The binder covered a long, mostly helical and largely hydrophobic surface on a phasin family protein from Oceanospirillaceae.

Target sequence: MQDTILTAFTEQAKTMYAPMAKFNSLFVENMEKMTDFQLNAIKSYAEMGLDQMKKASDIKDAESMRSFTSAQAEAASALNKKIMEDAKTFSDMALEFKAQVESIMEEARTTAATTATTAKPATKTTAKTAA

The starting design was an 81-residue minibinder with two helices: SGPFFFLSGENFEEDAREVVDEFFDLPRDFRRRPVRIVLGLFDAQLRILDRLERRVGDDDPELAALIRAAKRSIRRHAAAL

Predicted complex (target, then binder):
């Protein structure tokens, strides 16, 4: 004789566990991706800055000073563009993760509501039998 | 093993929402740290150009003007961040 109560309990446990597993997996995946992106971006900014500082040691005369000055303006423009693009990419990654989490929460709420509707009120069943 | 490993089924939605809120604070902080690094690089560029401008003085007005234009451009980029 199969226990209907045991089956209902097992299904409820699966319903609660699945969203937790999905969330943990998504969190680790997105944290890794976003961390790697930022570290690579910061390395790129530092390399661009160091390259310009190295060029400063080559200033010898007015011609090299003019060349360095123009290169600084161009380097600053390029760096500003890159960090603006990187910030947008990073923001998009965060928004995608948020959307994925909200989808998981909605699925969990919908499943919980469906389970509650089909699991008719066991609270009306009183196990108060003195016999 | 991590803080998310212990999310309970009873309070999963609330616990997950709290973790998401903390996580979004983290991306905002990550975004600001690269900006501070780049602003520091712009500041270093401006300091070098200040020194060059003082060295040129009145001896080469066209070069001094070029240096001042570059400084304005860098300041403009810094302000945009």
């Amino acid at each position: 004789m199969q226990d209907t109560i045991l089956t209902a309990f097992t299904e409820q446990a699966k319903t609660m566990y699945a969203p937790m597993a999905k969330f943990n997996s998504l969190f680790v995946e997105n944290m890794e991706k976003m961390t790697d992106f930022q570290l690579n971006a910061i390395k790129s900014y530092a390399e661009m800055g160091l390259d310009q500082m190295k060029k400063a040691s080559d200033i010898k005369d007015a011609e090299s000073m003019r060349s360095f000055t123009s290169a600084q303006a161009e380097a600053a423009s390029a760096l500003n563009k890159k960090i603006m693009e990187d910030a947008k990419t990073f923001s998009d990654m965060a928004l995608e993760f948020k959307a994925q989490v909200e989808s998981i929460m909605e699925e969990a709420r919908t499943t919980a509501a469906t389970t509650a509707t089909t699991a008719k009120p066991a609270t009306k069943t009183t196990a108060k039998t003195a016999a | 093993s991590g803080p998310f490993f212990f999310l309970s089924g009873e309070n999963f939605e609330e616990d997950a929402r709290e973790v998401v809120d903390e996580f979004f604070d983290l991306p905002r902080d990550f975004r600001r740290r690269p900006v501070r690094i780049v602003l520091g690089l712009f500041d270093a560029q401006l300091r070098i150009l200040d020194r060059l401008e003082r060295r040129v003085g009145d001896d080469d007005p066209e070069l001094a003007a070029l240096i001042r234009a570059a400084k304005r451009s860098i300041r403009r980029h810094a302000a945009a961040l």

Its long first helix ran from a patch around target F23, F27 and F97, past target Y45, to target I59. Its second helix lay along the target from A62 to N80. All structures and binding changes described here came from computational prediction, and none was observed in an experiment. Each variant was compared with the parent, meaning the best design so far. Mutated residues always belong to the binder, and their contact partners to the target.

The first variant was P27→A + L63→F + H77→Y. P27 had rested on target A94, L63 on A62, M65 and R66, and H77 on A76, S77 and N80. It came out behind in the prediction. The binder shifted, F63 reached the target's I59–D61 loop, and Y77 lacked the former backbone hydrogen bond to N80. No single mutation could be blamed.

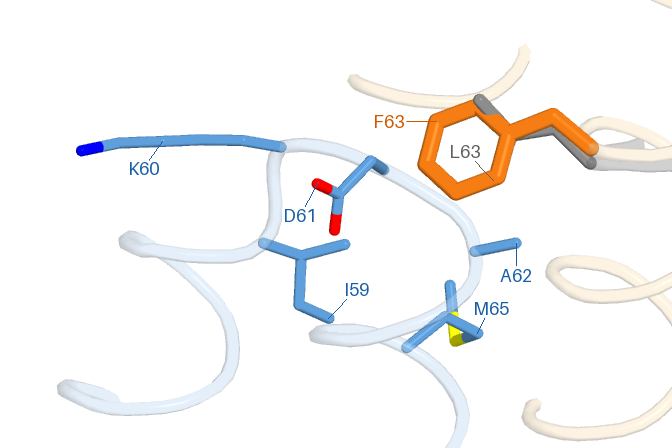
L63→F by target I59, K60, D61, A62 and M65, with the old binder laid onto the new pose (old side chain gray, new orange, target residues blue). The close-ups each come from a single predicted structure, whose polar contacts are dashed; the text goes by what most predictions agree on, which may be fewer bonds.

In S8→W + E13→P + L49→F, S8 had grazed target M20, E13 had formed a salt bridge with R109, and L49 had touched T69. The variant was far inferior by the score and could not be placed reliably on the target. Proline within a helix removes a backbone hydrogen bond, making it a plausible cause, although either larger ring might also have interfered.

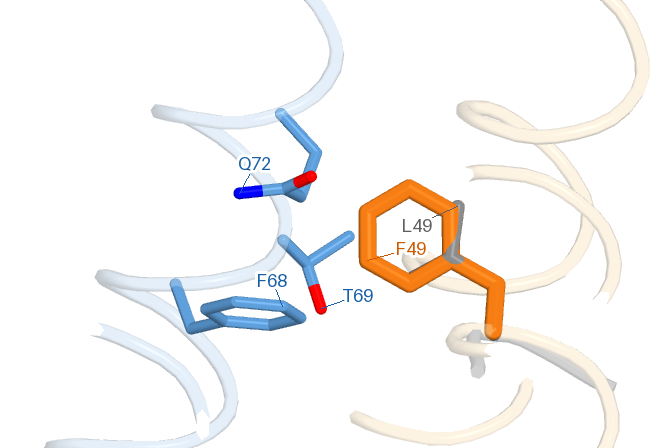
L49→F near target F68, T69 and Q72, with the variant laid onto the parent's pose.

F24→M + F42→L + D60→W altered F24, which lay against target A94 and K98, F42, against A76 and L79, and loop residue D60, salt-bridged to R66. It was predicted to weaken binding greatly. M24 kept its partners and added target L95, but L42 only brushed Q72, W60 found no stable partner, and the pose moved. The losses at positions 42 and 60 seemed the likelier causes.

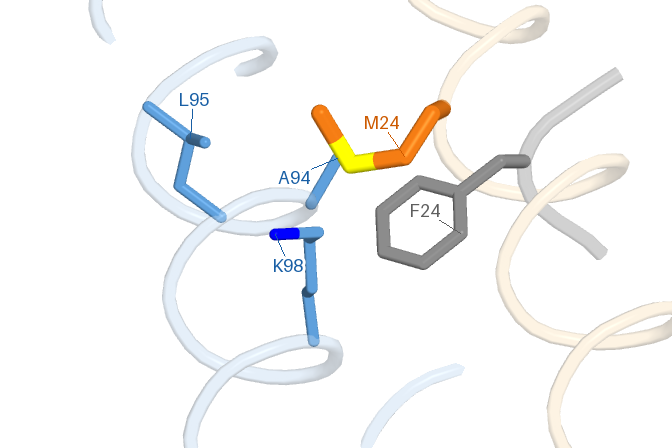
F24→M beside target A94, L95 and K98.

Next came F23→M + F42→M + I48→W. Binder F23 had sat among target F27, M31, M34 and F97, F42 on A76 and L79, and I48 on F68. The set was predicted to be harmless but was not kept. M23 preserved most of the ring's contacts, M42 made only glancing ones, and W48 reached target M53, A56 and S57, hydrogen-bonding to the A56 backbone. Gains and losses may have cancelled.

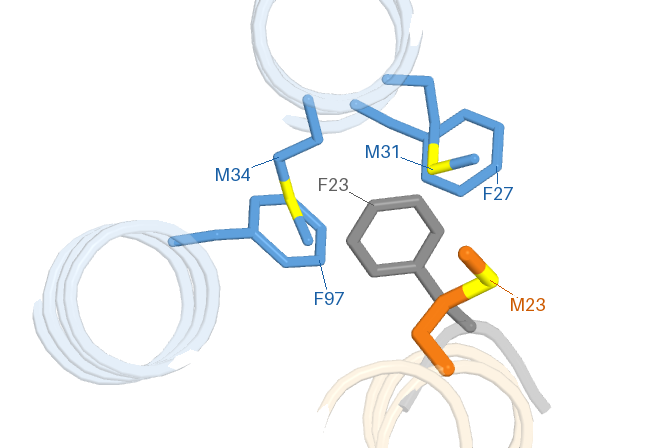
Binder F23→M among target F27, M31, M34 and F97.

V56→F + L66→M replaced a valine touching target M65 and a leucine touching R66 and T69. This pair came out far behind in the prediction, with no dependable pose. Crowding by the ring or looser packing by the flexible methionine was conceivable, but neither could be checked.

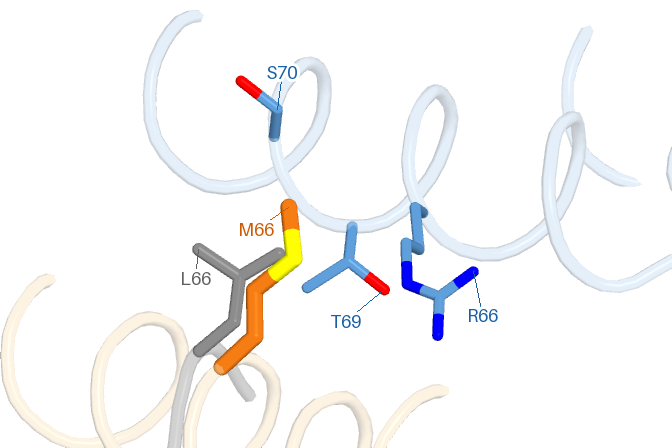
L66→M near target R66, T69 and S70.

R17→T + D60→F removed two charges: R17 had been near the like charge of target R109, and D60 had paired with R66. The change was predicted to be very harmful, and no clear binding mode emerged. Both aromatic replacements of D60 had now accompanied large losses, suggesting that its salt bridge or its role in the loop mattered to this parent.

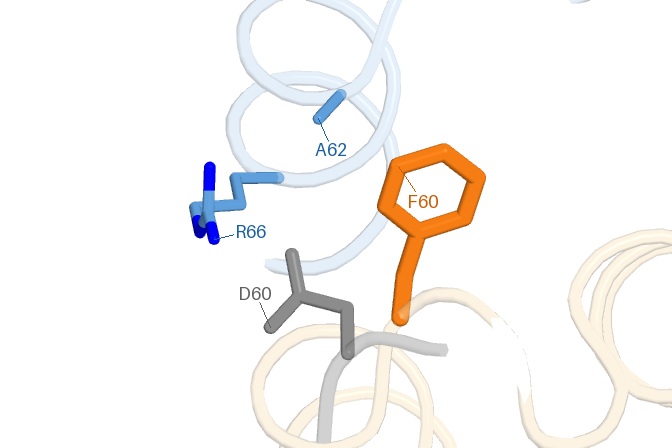
D60→F near target A62 and R66, with the variant laid onto the parent's pose.

L41→F + L63→F + H77→Y revisited two second-helix positions, facing target A62 and A76 respectively, and added L41, which had touched target Y45, G49 and L79. It came out ahead in the prediction and became the parent. In a shifted pose, F41 lay over target A46, G49, L50 and M53, F63 met the I59–D61 loop and M65, and Y77 covered A73 and A76. Glycine and alanine leave room on a helix face that a flat ring can fill. Comparison with the first variant pointed to F41, or to retaining P27, as the difference.

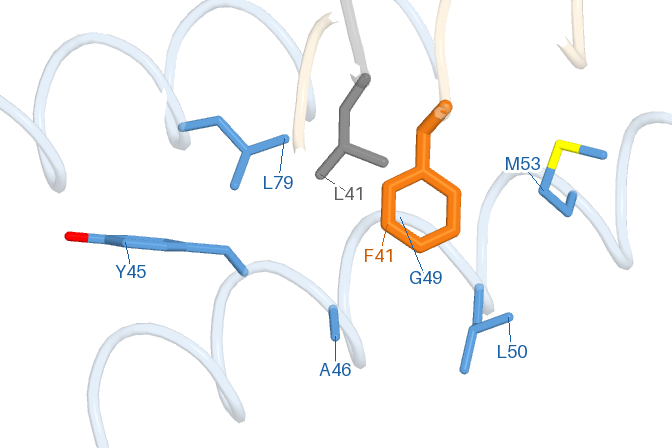
L41→F among target Y45, A46, G49, L50, M53 and L79.

In F12→Y + L52→A + L66→N, F12 had nestled among target P19, M20, F23 and M105, L52 against I59, and L66 against A62 and R66. Binding was predicted to weaken sharply, and the pose was uncertain. Each mutation made a hydrophobic contact residue smaller or more polar, so any could have contributed.

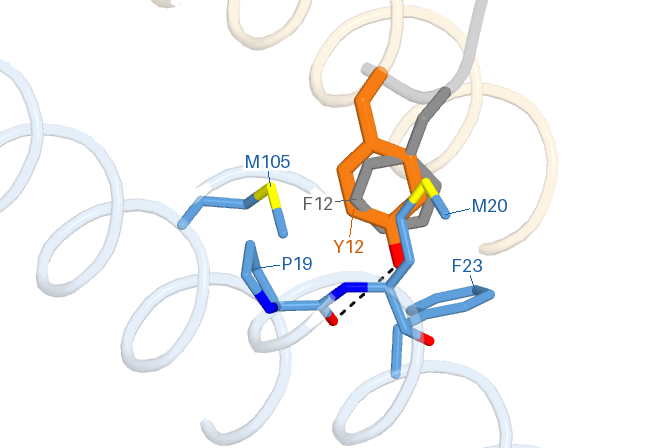
F12→Y beside target P19, M20, F23 and M105.

E13→Y + F63→N + L66→S changed the salt-bridge partner of target R109, the ring on the target's I59–D61 loop, and the leucine on target A62 and R66. By the score it was much inferior, and it had no trustworthy placement. Small polar side chains at 63 and 66 probably stripped the second helix of useful hydrophobic surface.

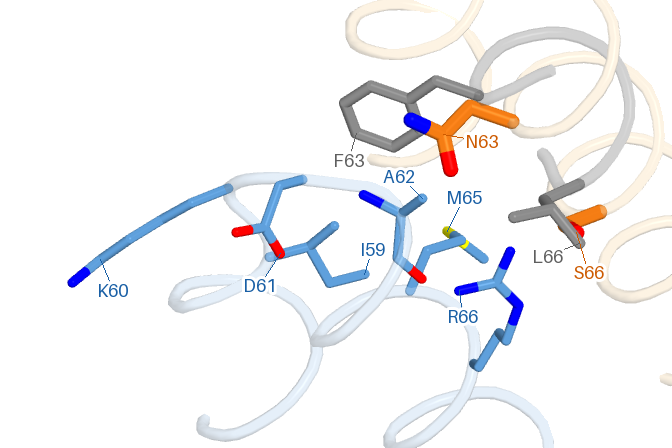
F63→N + L66→S near target I59–A62, M65 and R66, with the variant laid onto the parent's pose.

R31→Q + F63→Q involved an arginine that had only skimmed target I83, M84 and A87, and the same ring against the target loop and M65. The prediction put it far behind, without a settled pose. Since R31 made so little contact, polarity at 63 was the more likely explanation, though it was not isolated.

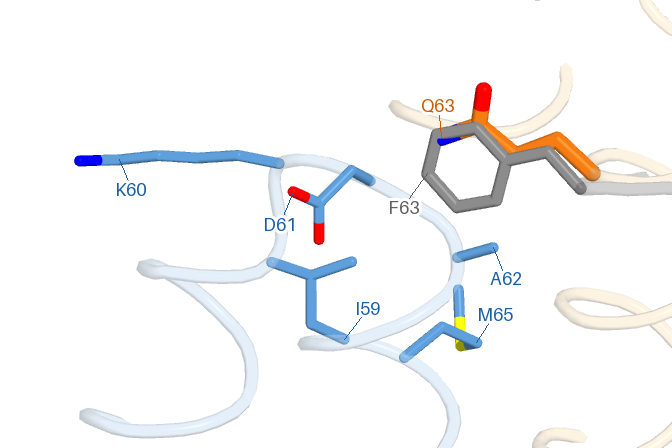
F63→Q by target I59, K60, D61, A62 and M65.

In F4→D + F41→L, F4 had no lasting target contact in this parent, whereas F41 spanned target A46, G49, L50 and M53. The pair was predicted to be very harmful. L41 retained only G49, and binder I48 lost target M53. This supported a role for the ring at 41, although the new charge at position 4 could have shared the blame.

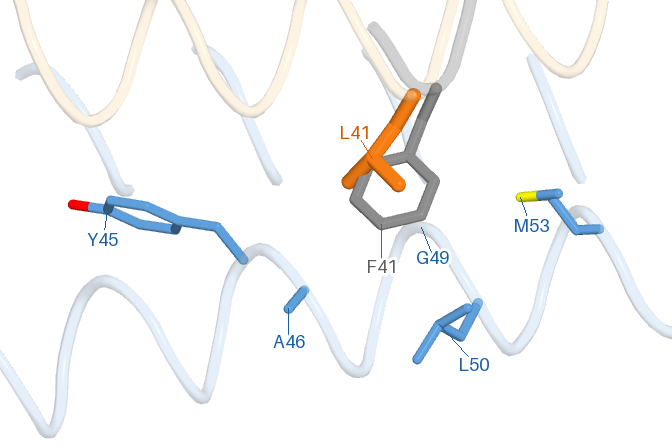
F41→L against target Y45, A46, G49, L50 and M53.

F24→L + P34→L put leucines where F24 had touched target L95 and K98, and P34 had touched Y45 and I83. The variant was superior by the score, and both mutations were carried forward. L24 added target A94, L34 stayed on Y45, and binder F30 gained target F37 and A41. Removing a mid-helix proline may have steadied the helix, or leucine may have fitted better at 24.

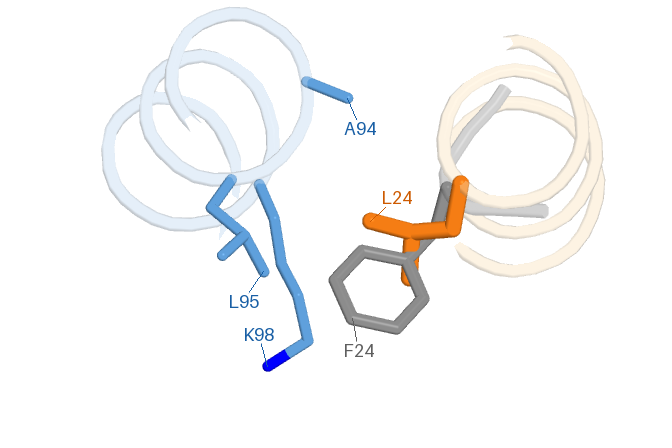
F24→L beside target A94, L95 and K98.

Before E13→L + V19→L, E13 had touched target M105 and paired with R109, while V19 had met target F23, F27 and F97. The prediction was essentially unchanged, so the parent stayed. L13 kept M105 and L19 kept target F23 and F27, suggesting that the salt bridge was dispensable here.

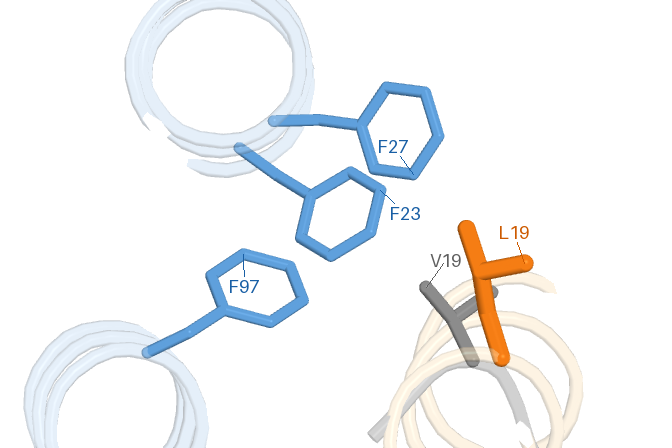
V19→L near target F23, F27 and F97.

In P27→A + F42→Y + A70→Y, P27 had lain on target F90 and S91, F42 had grazed Q72 and A76, and A70 had scarcely reached M65 and T69. The combination was predicted to strengthen binding and became the parent. A27 kept S91 and Y42 remained peripheral, but Y70 settled against target M65, F68, T69 and Q72, hydrogen-bonding to Q72. Filling that space was the most visible gain, though losing another helical proline might also have helped.

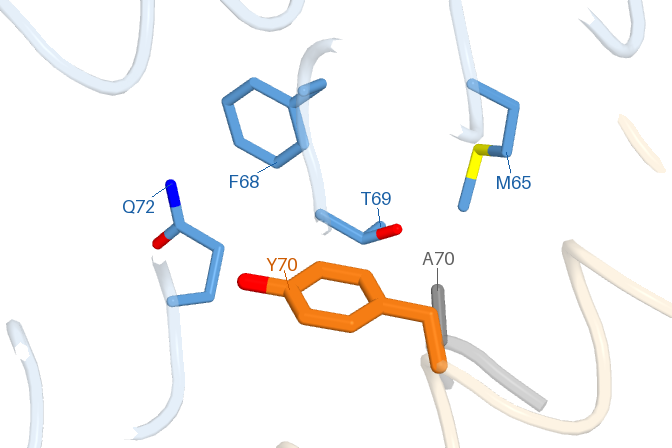
A70→Y among target M65, F68, T69 and Q72.

R17→Y + R31→H + L66→Q changed R17, close to the positive target R109, R31, now on A87, and L66, on A62, M65 and R66. It proved inferior by the score. The pose shifted, Y17 met target V101, E102 and M105, and H31 added I83, but Q66 only brushed R66. Losing the leucine's packing may have outweighed any relief of charge repulsion.

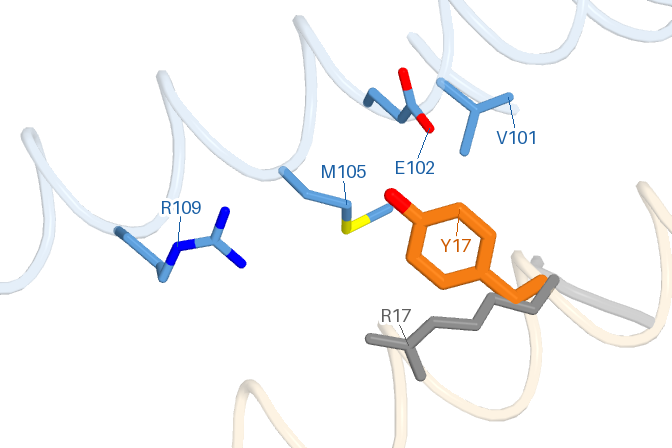
R17→Y near target V101, E102, M105 and R109.

F63→L + Y70→V exchanged the rings on the target's I59–D61 loop and its M65–Q72 stretch for aliphatic side chains. It came out about level in the prediction and was not adopted. The binder moved, with L63 on target A62, M65 and R66, V70 on T69, Q72 and A73, and binder V38 gaining target Y45 and I83. Neither ring appeared essential when hydrophobic packing remained.

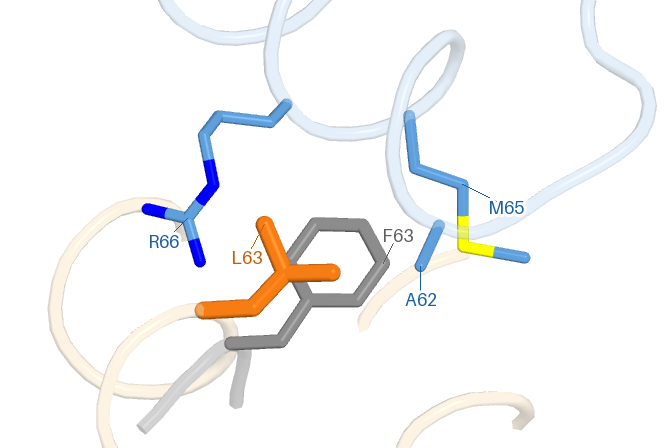
F63→L by target A62, M65 and R66, with the old binder laid onto the new pose.

In F5→T + S8→W + E62→Y, F5 had lacked a consistent partner, S8 had skimmed target M16, and E62 had touched A62 and salt-bridged to R66. These mutations were predicted to be harmless, and the parent was retained. T5 stayed free, W8 reached target M20, and Y62 kept A62 while hydrogen-bonding to R66. The tolerance of W8 suggested that P13 or F49 had caused the second variant's loss, albeit in a different parent.

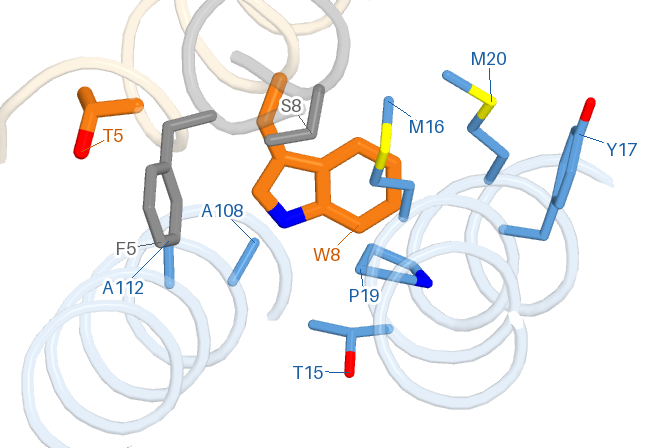
S8→W + F5→T near target M16, Y17, P19 and M20.

L34→R + I37→S replaced a leucine on target Y45 and an isoleucine on I42 and Y45. Predicted binding weakened greatly. R34 still lay against target I42 and Y45, but S37 lost contact, and binder R33 lost its hydrogen bond to target Q38. A charge and a short polar side chain probably suited this hydrophobic patch poorly.

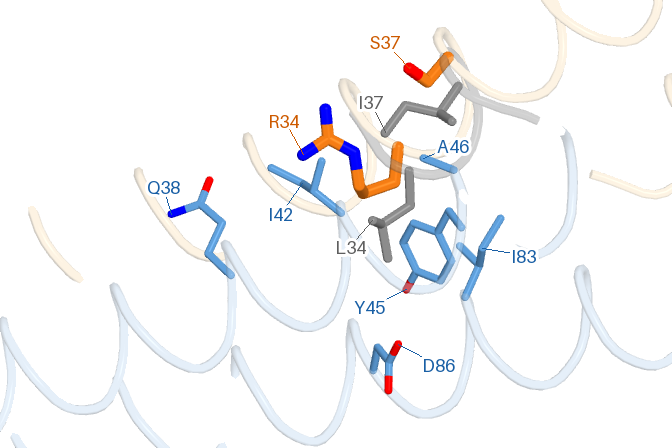
L34→R + I37→S near target Q38, I42, Y45 and I83.

The best design overall carried F24→L + P27→A + P34→L + L41→F + F42→Y + L63→F + A70→Y + H77→Y. It was far superior to the start by the score, and its interface was predicted with confidence.

Final sequence: SGPFFFLSGENFEEDAREVVDEFLDLARDFRRRLVRIVLGFYDAQLRILDRLERRVGDDDPEFAALIRAYKRSIRRYAAAL

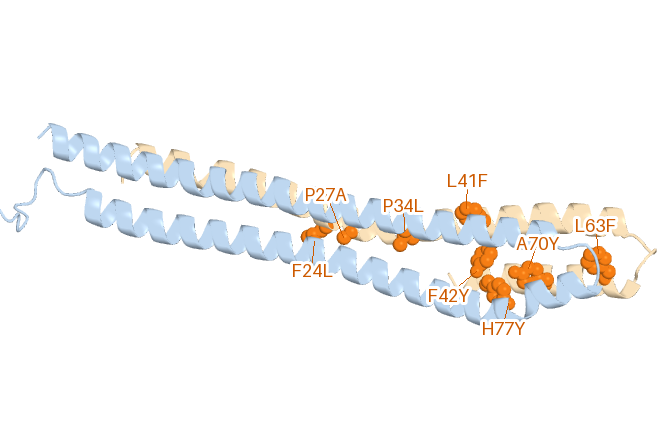
The whole final complex, with the target pale blue, the binder pale orange, and side chains that differ from the start as orange spheres.

The predictions favored a long hydrophobic face on the binder. At one end, binder F12, V19, V20 and F23 covered the patch around target F23, F27 and F97, with leucine at 24 against target A94 and K98. In the middle, binder F30 sat between target F37 and F90, and nonpolar residues at 34 and 37 suited target I42 and Y45. Phenylalanine at 41, over target G49, had the best support of any ring introduced. At the other end, the favored designs had phenylalanine or leucine at 63 and leucine at 66 against target A62 and M65, tyrosine or valine at 70, and tyrosine at 77 over target A73 and A76.

The predictions disfavored polar replacements at binder 34, 37, 63 and 66, and aromatic ones at D60. Even methionine at 66 accompanied a loss. The best design had shed the prolines at 27 and 34, and the variant adding one at 13 fell far behind. The salt bridges from binder E13 and E62 appeared replaceable. Because every variant combined mutations, each of these single-position preferences remained an inference.